# A minibinder for a Pradovirus BIG2 domain-containing protein

The target is a BIG2 domain-containing protein from an unclassified Pradovirus.

Target sequence: MLKSDFSNYTGLFGRGNYLVRELLALVEHAEKHPQTAAPLETLFNADVSRVQAAITAAKSRAESSGPGGGPLGNPATSLTLAPATASVAVGATTQLTATVVPADADGTTTYVSSDPGVATVSASGLVTGVAEGSATITATRGSKSDTSDITVTAE

Starting binder: DHYSYETLLEVLRSHFAQVLQIVENPSLYTVKDIEQFQKNVLKFKRMVKRSGNEFADFFLERADNMLEILEYLKKQQ

Predicted complex (target, then binder):
């Protein structure tokens, strides 16, 4: 499975690099439609840094002579995402708080929504209601994760 | 079903964040997980098509790219 891990990063960062292509498309869109540049930068700024970090990490793993290095130096021992449940109207927002122990644990805290068509979540944990329904937001730091169950109500 | 550019962009970004999470943490996601994310992206395409948004083609192209990435990642499992 080392081969498939290596192939993931090589295929994603080599010829026809899908992540780079996505970033270039955003830039091209902003160049064609300057009014879109500020919203694009605001929403995707952290994602650009994550793509660059992923490329750097993949290069480091490809240059390694053995299995990955030893265990993480300062791994997260817990992550708590609050509140555990929340309700937000369509178009409204609510901020989630991820508490990681130790606070300076390795890695970054990332967020994903189980259904972005119902609720989105920003890189900083800000949830926006999009359409009536339910979605689960998962915060992750290293091997630790926690969830918040979001109910989106009509306006 | 009219969605603003900003709303569609927030939804797009949230889907892209799912893709990045899989790229960064491939061992945390199963084939079934990736298939669910593909379904979510297809639902986003429907949302865009129904939106009447002037940038629909842009969002549809981004959705198609994410589907390609997800298919590649699924095959690497």

Every structure and outcome here comes from computation, not from a laboratory measurement.

## Contacts along the binder's helices

Step 1. Is the Phe16Asn, Lys43Ala, Gln76His variant a poorer binder than the starting design, our first parent sequence?

Result: Yes, it is predicted to be poorer, and cannot be placed reliably on the target. The binder's Phe16 normally lies against target Leu19, Phe44 and Val51, a greasy patch ill suited to asparagine. Alanine cannot reproduce Lys43's salt bridge to target Asp115, while binder Gln76 has no lasting contact to lose. Either of the first two replacements could be responsible.

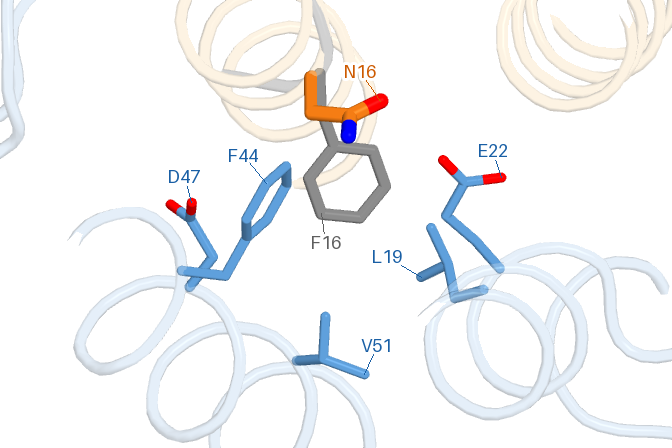
Phe16Asn overlaid on the parent's pose, with the old side chain gray, the new one orange, and target residues including Leu19, Phe44 and Val51 blue. In every panel, a dashed line is a polar contact in that particular model; the text goes by what most predictions agree on, which may be fewer bonds.

Step 2. Would swapping the parent sequence for the Val11Thr, Leu12Asn variant improve our hit?

Result: No, a predicted setback, again without a trustworthy pose. In the parent, Val11 meets target Pro116, Thr120 and Val130, and Leu12 meets target Phe44. Making both polar probably weakens this hydrophobic face of helix 1.

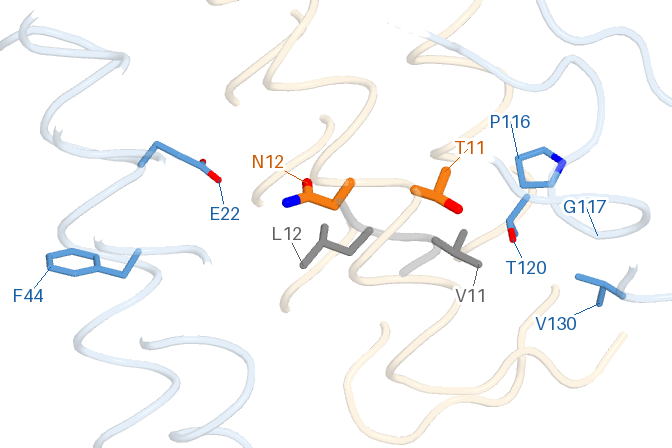
Val11Thr and Leu12Asn near target Phe44, Pro116, Thr120 and Val130.

Step 3. Our budget covers only variants that improve binding. Does Ile69His qualify?

Result: It qualifies; predicted binding rises sharply, and this becomes the parent sequence. Both side chains rest on target Tyr18 from helix 3. Histidine's ring may suit that aromatic partner, but the contacts do not explain so large a gain, especially as binder Tyr72 loses a hydrogen bond to the target's Gly11 backbone.

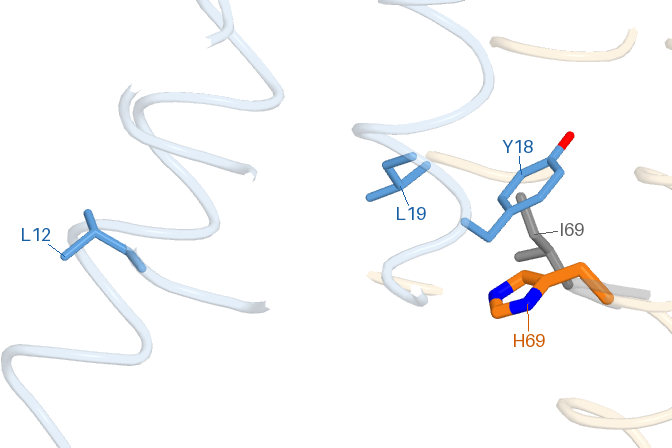
Ile69His beside target Tyr18 and Leu19.

## The target's strands and the binder's loop

Step 4. Is the Glu10Tyr, Ser14His variant a stronger binder than the parent sequence?

Result: No, it is modelled as far weaker. Binder Tyr10 keeps glutamate's contact with target Leu43 and hydrogen-bonds to target Thr128. His14 retains serine's bond to the target's Val121 backbone but leaves Pro116, and binder Arg13 loses its own bond to Val121. The two bulky rings may disturb their neighbours' fit.

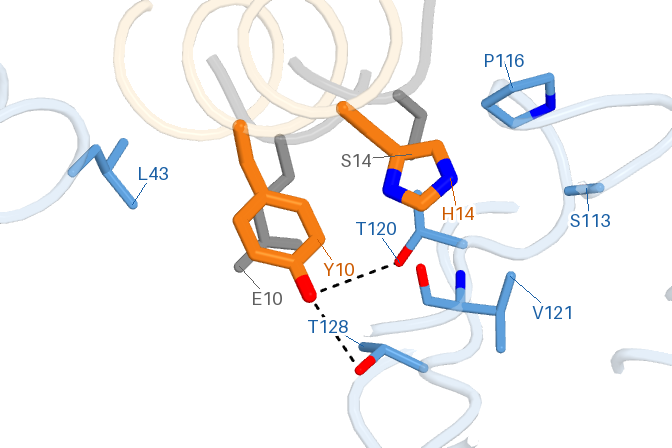
Glu10Tyr and Ser14His near target Leu43, Pro116, Thr120, Val121 and Thr128.

Step 5. Is the Ser14Asn, Gln18Phe variant a poorer binder than the parent sequence?

Result: No, it is predicted to be better, and both replacements carry forward. Asn14, like serine, fits against target Pro116 and Thr120 and bonds to the Val121 backbone. Phe18 inherits glutamine's contact with target Val112, plausibly a better match for a nonpolar ring. Neither replacement can be credited alone.

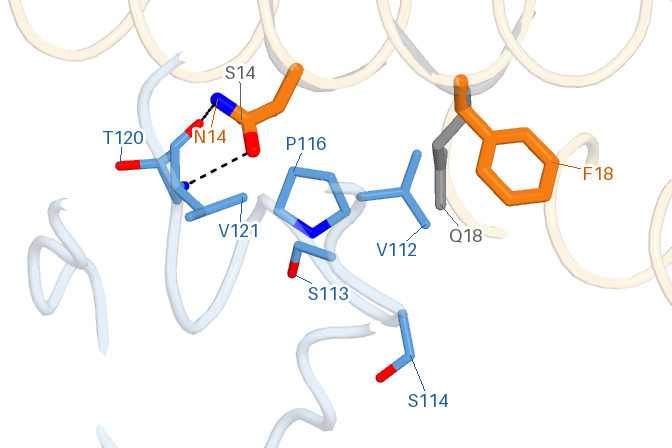
Ser14Asn and Gln18Phe beside target Val112, Pro116, Thr120 and Val121.

Step 6. Would adopting Leu28Ile improve our hit?

Result: No, the prediction is a lateral change, so the parent sequence stays. Neither side chain at this binder loop position holds a lasting contact with the target.

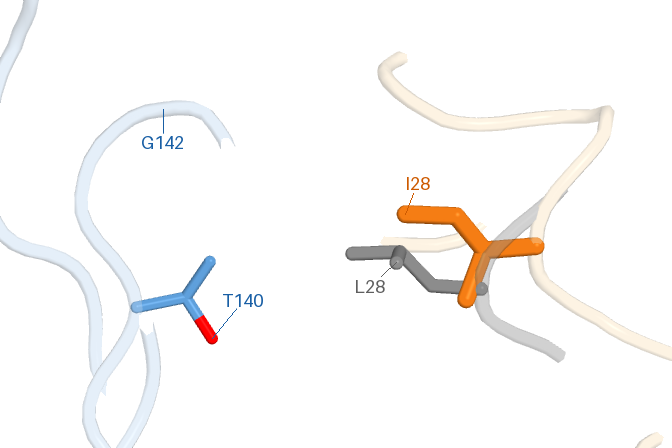
Leu28Ile with target Thr140 and Gly142.

## Around the target's helices

Step 7. If only gains in binding earn a place, does Glu10Ile with Glu68Asp qualify?

Result: It doesn't; computed binding falls steeply. Binder Ile10 touches target Leu43 and Thr120 just as glutamate does, and position 68 stays off the target. Binder Leu12 loses target Phe44, but the contacts hardly explain the drop. Removing a polar group beside a threonine may matter.

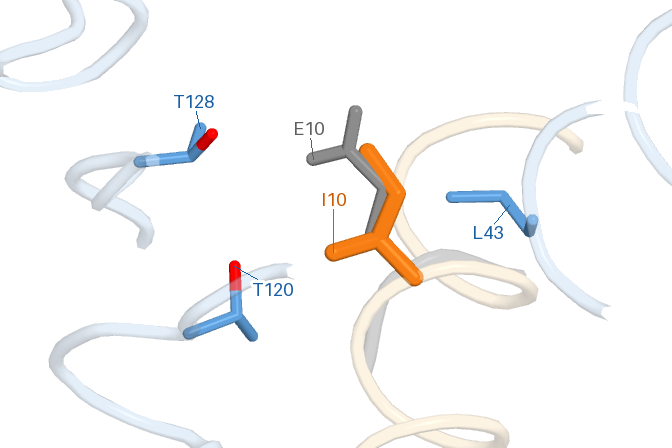
Glu10Ile near target Leu43, Thr120 and Thr128.

Step 8. Is the Leu9Tyr variant a stronger binder than the parent sequence?

Result: No, it is expected to be weaker. The binder's Leu9 nestles among target Pro39, Leu40, Leu43 and Phe44. Tyrosine reaches Leu26 and hydrogen-bonds to Asp47 but gives up Pro39 and Phe44, while binder residues 10, 12 and 13 also lose contacts. Leucine's shape apparently matters more than the added bond.

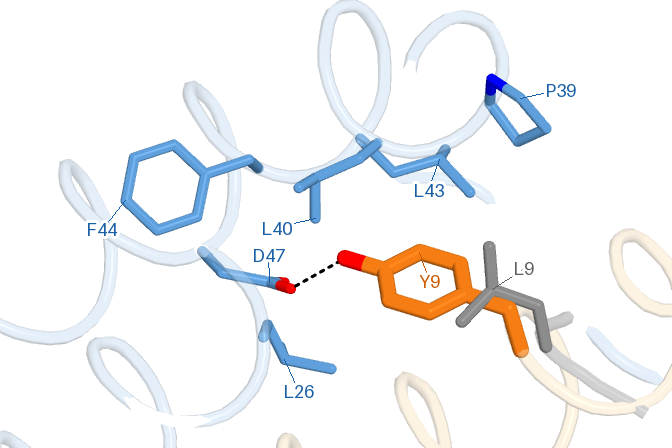
Leu9Tyr among target Leu26, Pro39, Leu40, Leu43, Phe44 and Asp47.

Step 9. Is the Leu20Met, Gln21Asn, Phe58Ser variant a poorer binder than the parent sequence?

Result: No, it is modelled as better and becomes the new parent. Met20 keeps leucine's contacts with target Leu19, Asp47 and Arg50, though not Val51. Asn21 bonds to target Arg50, whereas glutamine bonds to Thr110. Ser58 gives up phenylalanine's packing against target Leu26 and His29.

Elsewhere, binder Glu10 gains hydrogen bonds to target Thr120 and Thr128, and binder Arg13 no longer crowds the like-charged target Arg50. These adjustments may explain the gain, which belongs to the three replacements together.

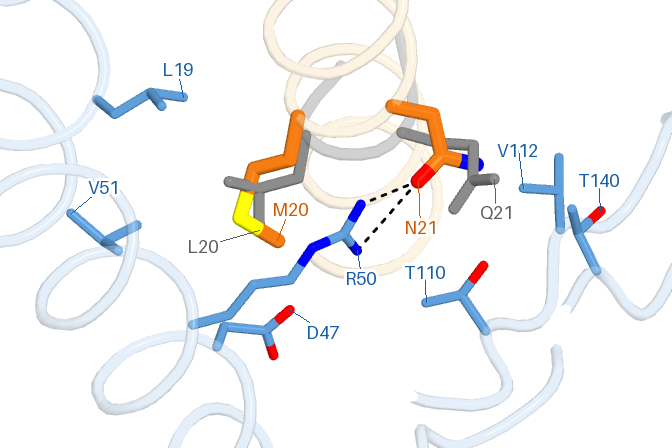
Leu20Met and Gln21Asn near target Leu19, Asp47, Arg50 and Thr110.

## The target surface from Asp115 to Val130

Step 10. Would trading the parent sequence for Asn14Ala with His15Met improve our hit?

Result: No, a large predicted setback, with no dependable pose. In the parent, both binder residues touch target Pro116, and Asn14 bonds to the Val121 backbone. Alanine's side chain cannot hydrogen-bond, a plausible cause, though Met15 may contribute.

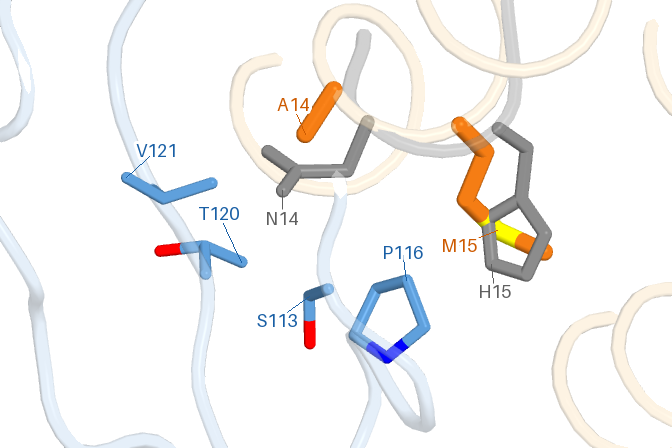
Asn14Ala and His15Met overlaid on the parent's pose, near target Pro116, Thr120 and Val121.

Step 11. We can afford only improvements. Does Glu10Met with Asn14Ala qualify?

Result: It doesn't; predicted binding drops heavily, and the binder's position is uncertain. The pair removes the polar groups that bond to target Thr120, Thr128 and the Val121 backbone, which probably help locate helix 1.

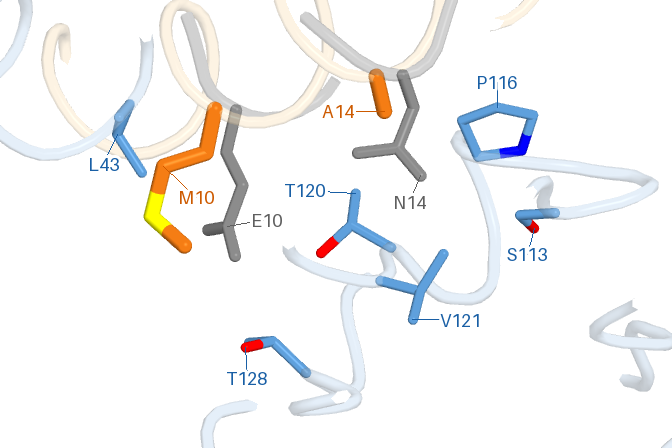
Glu10Met and Asn14Ala overlaid on the parent's pose, near target Thr120, Val121 and Thr128.

Step 12. Is the Thr7Gln, Lys43Ala variant a stronger binder than the parent sequence?

Result: No, it is computed to be much weaker. Binder Thr7 only grazes target Val130, and glutamine finds no lasting partner. Ala43 loses the salt bridge to target Asp115, the binder shifts, and its Glu10 loses the threonine hydrogen bonds. As in step 1, the missing lysine is a suspect, but it is never removed alone.

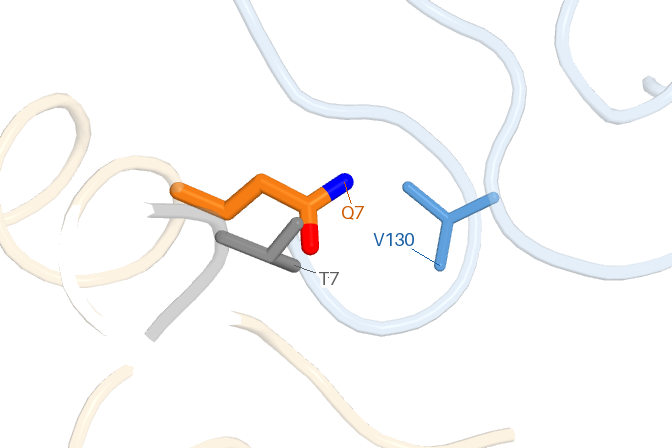
Thr7Gln beside target Val130.

## Helix 1 across both target surfaces

Step 13. Is the Phe16Met, Arg62Lys variant a poorer binder than the parent sequence?

Result: Yes, far poorer in the prediction. The parent's Phe16 spans target Tyr18, Leu19, Leu23 and Phe44, while methionine misses both leucines. Lys62 preserves arginine's salt bridge to target Glu22, so the lost ring seems the likelier cause, consistent with step 1.

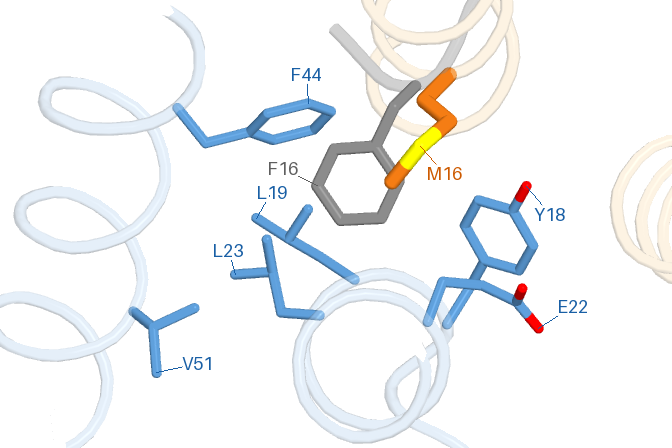
Phe16Met among target Tyr18, Leu19, Leu23 and Phe44.

Step 14. Would switching to Leu9Val, Arg13Val and Phe18Ile improve our hit?

Result: No, the model predicts a major setback. Binder Val9 falls short of target Pro39 and Phe44. Val13 keeps only target Leu43, losing arginine's salt bridge to Asp47 and bond to the Val121 backbone. Ile18 still meets target Val112 and adds Pro116, so the valines look more costly.

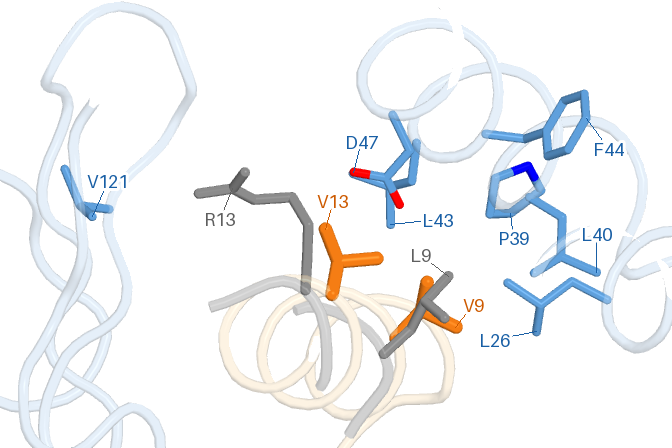
Leu9Val and Arg13Val near target Pro39, Leu43, Phe44, Asp47 and Val121.

Step 15. With room only for better binders, does Asn14Val qualify?

Result: It doesn't; modelled binding goes down sharply. Valine loses asparagine's hold on target Pro116, Thr120 and Val121, the pose moves, and binder Glu10 loses its threonine bonds. This single replacement shows that position 14 matters. Its tolerance of serine and asparagine suggests a need for a compact polar side chain.

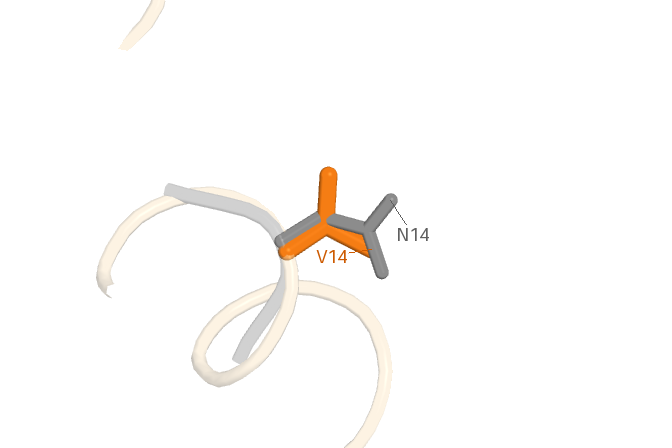
Asn14Val with the old binder overlaid on the new pose, where no target residue is close enough to draw.

## The interface edges and their neighbours

Step 16. Is the Tyr5Phe, Leu12Trp variant a stronger binder than the parent sequence?

Result: No, it is predicted to be about equivalent, and the parent stays. Binder Phe5 keeps target His29 and Thr36 and adds Pro39 and Leu40. Trp12 keeps target Leu26 and adds Leu43. However, binder Leu9 and Arg13 lose target Phe44, so gains and losses may cancel.

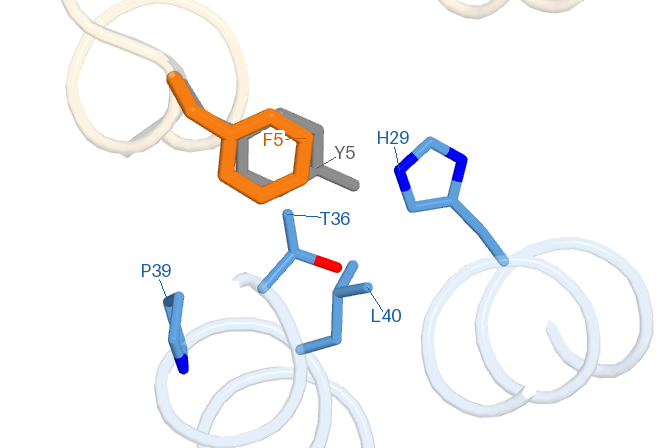
Tyr5Phe beside target His29, Thr36, Pro39 and Leu40.

Step 17. Is the Tyr5Asn, Glu24Trp variant a poorer binder than the parent sequence?

Result: Yes, it is expected to be poorer. Binder Asn5 loses the ring's contacts with target His29 and Thr36. Trp24 exchanges a salt bridge to target Arg50 for packing against Leu19 and Ala54. Either end of helix 1 could account for the decline.

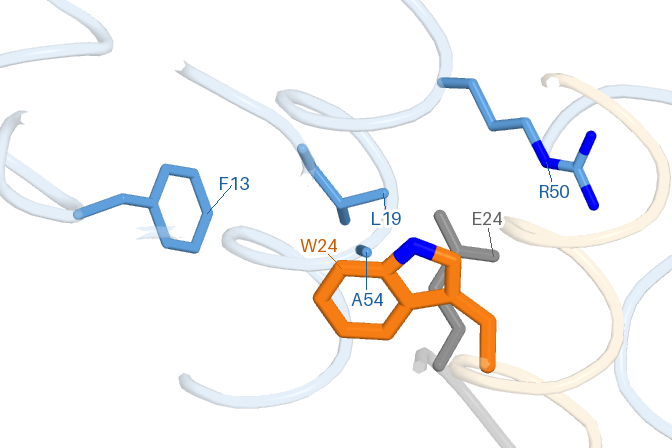
Glu24Trp near target Leu19, Arg50 and Ala54.

Step 18. Would swapping the parent sequence for Leu9Phe with Glu10Lys improve our hit?

Result: No, a severe predicted setback. Binder Phe9 reaches target Leu26 but loses Phe44, much as tyrosine does. Lys10 reverses the charge and still touches target Thr120, but forfeits Leu43 and the threonine hydrogen bonds. Both replacements plausibly hurt.

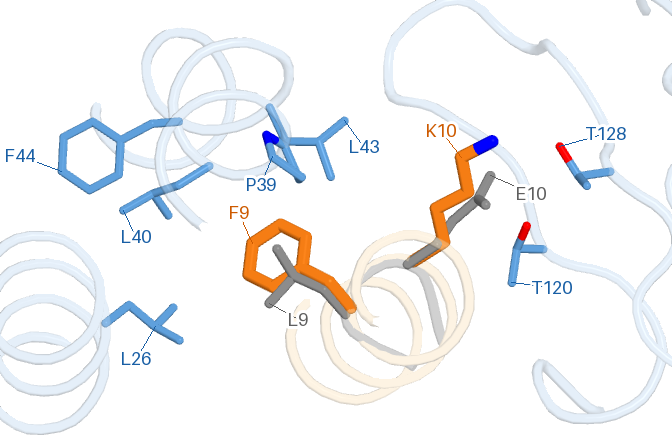
Leu9Phe and Glu10Lys near target Leu26, Leu43, Phe44, Thr120 and Thr128.

Step 19. On a budget reserved for improvements, does Met47His with Ser58Val and Asn65Ala qualify?

Result: It doesn't; computed binding is far lower. Binder position 47 loses only faint contacts with target Gly117 and Val130, and Val58 meets target His29 more firmly than serine. Ala65 loses asparagine's hydrogen bond to target Glu22, while binder Phe16 leaves target Phe44. These losses may matter, but no replacement is isolated.

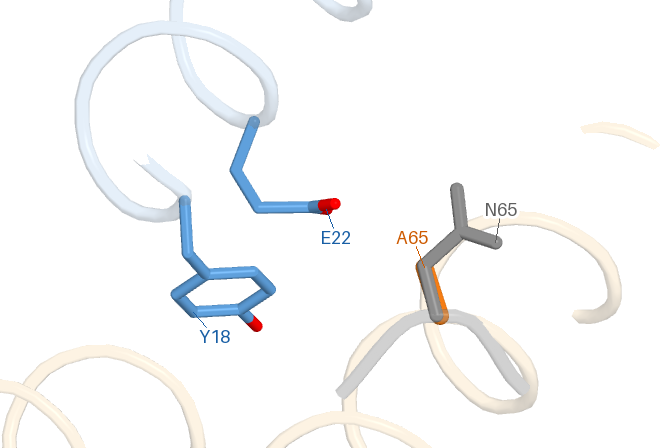
Asn65Ala beside target Tyr18 and Glu22.

## The whole interface

The best design comes from step 9 and carries Ser14Asn, Gln18Phe, Leu20Met, Gln21Asn, Phe58Ser and Ile69His. It is predicted to bind far better than the starting binder, with a confidently modelled interface.

Best design: DHYSYETLLEVLRNHFAFVMNIVENPSLYTVKDIEQFQKNVLKFKRMVKRSGNEFADSFLERADNMLEHLEYLKKQQ

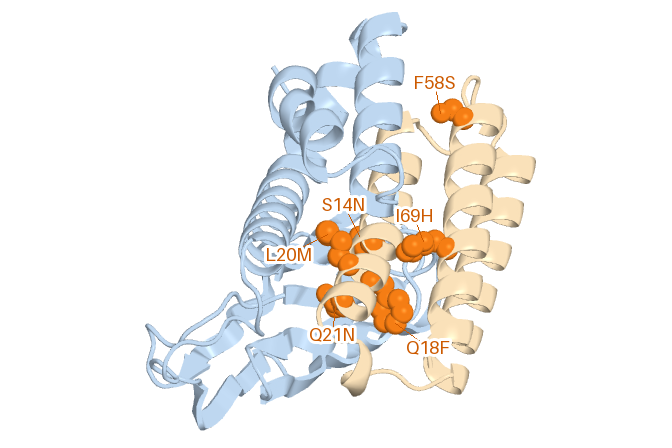
The final complex, with the target pale blue, the binder pale orange and the changed side chains as orange spheres.

What does this target want? The predictions favor a helix 1 that grips the target's helices with hydrophobic side chains: leucine at 9 against Pro39, Leu40, Leu43 and Phe44, and phenylalanine at 16 against Tyr18, Leu19, Leu23 and Phe44. They also support a ring at 5 and nonpolar residues at 11 and 12. Among these, they favor polar anchors: glutamate at 10 for target Thr120 and Thr128, arginine at 13 for Asp47, and asparagine at 14 for the Val121 backbone.

On the other helices, they favor histidine at 69 against target Tyr18 and, more tentatively, lysine at 43 for Asp115 and asparagine at 65 for Glu22. The binder's Phe18, Met20, Asn21 and Ser58 are supported only in combinations.

The predictions argue against aromatic rings or valine at 9, losing the ring at 16, nonpolar residues at 14, and replacing Glu10, Arg13 or Lys43. Of these warnings, only Leu9Tyr and Asn14Val rest on single replacements.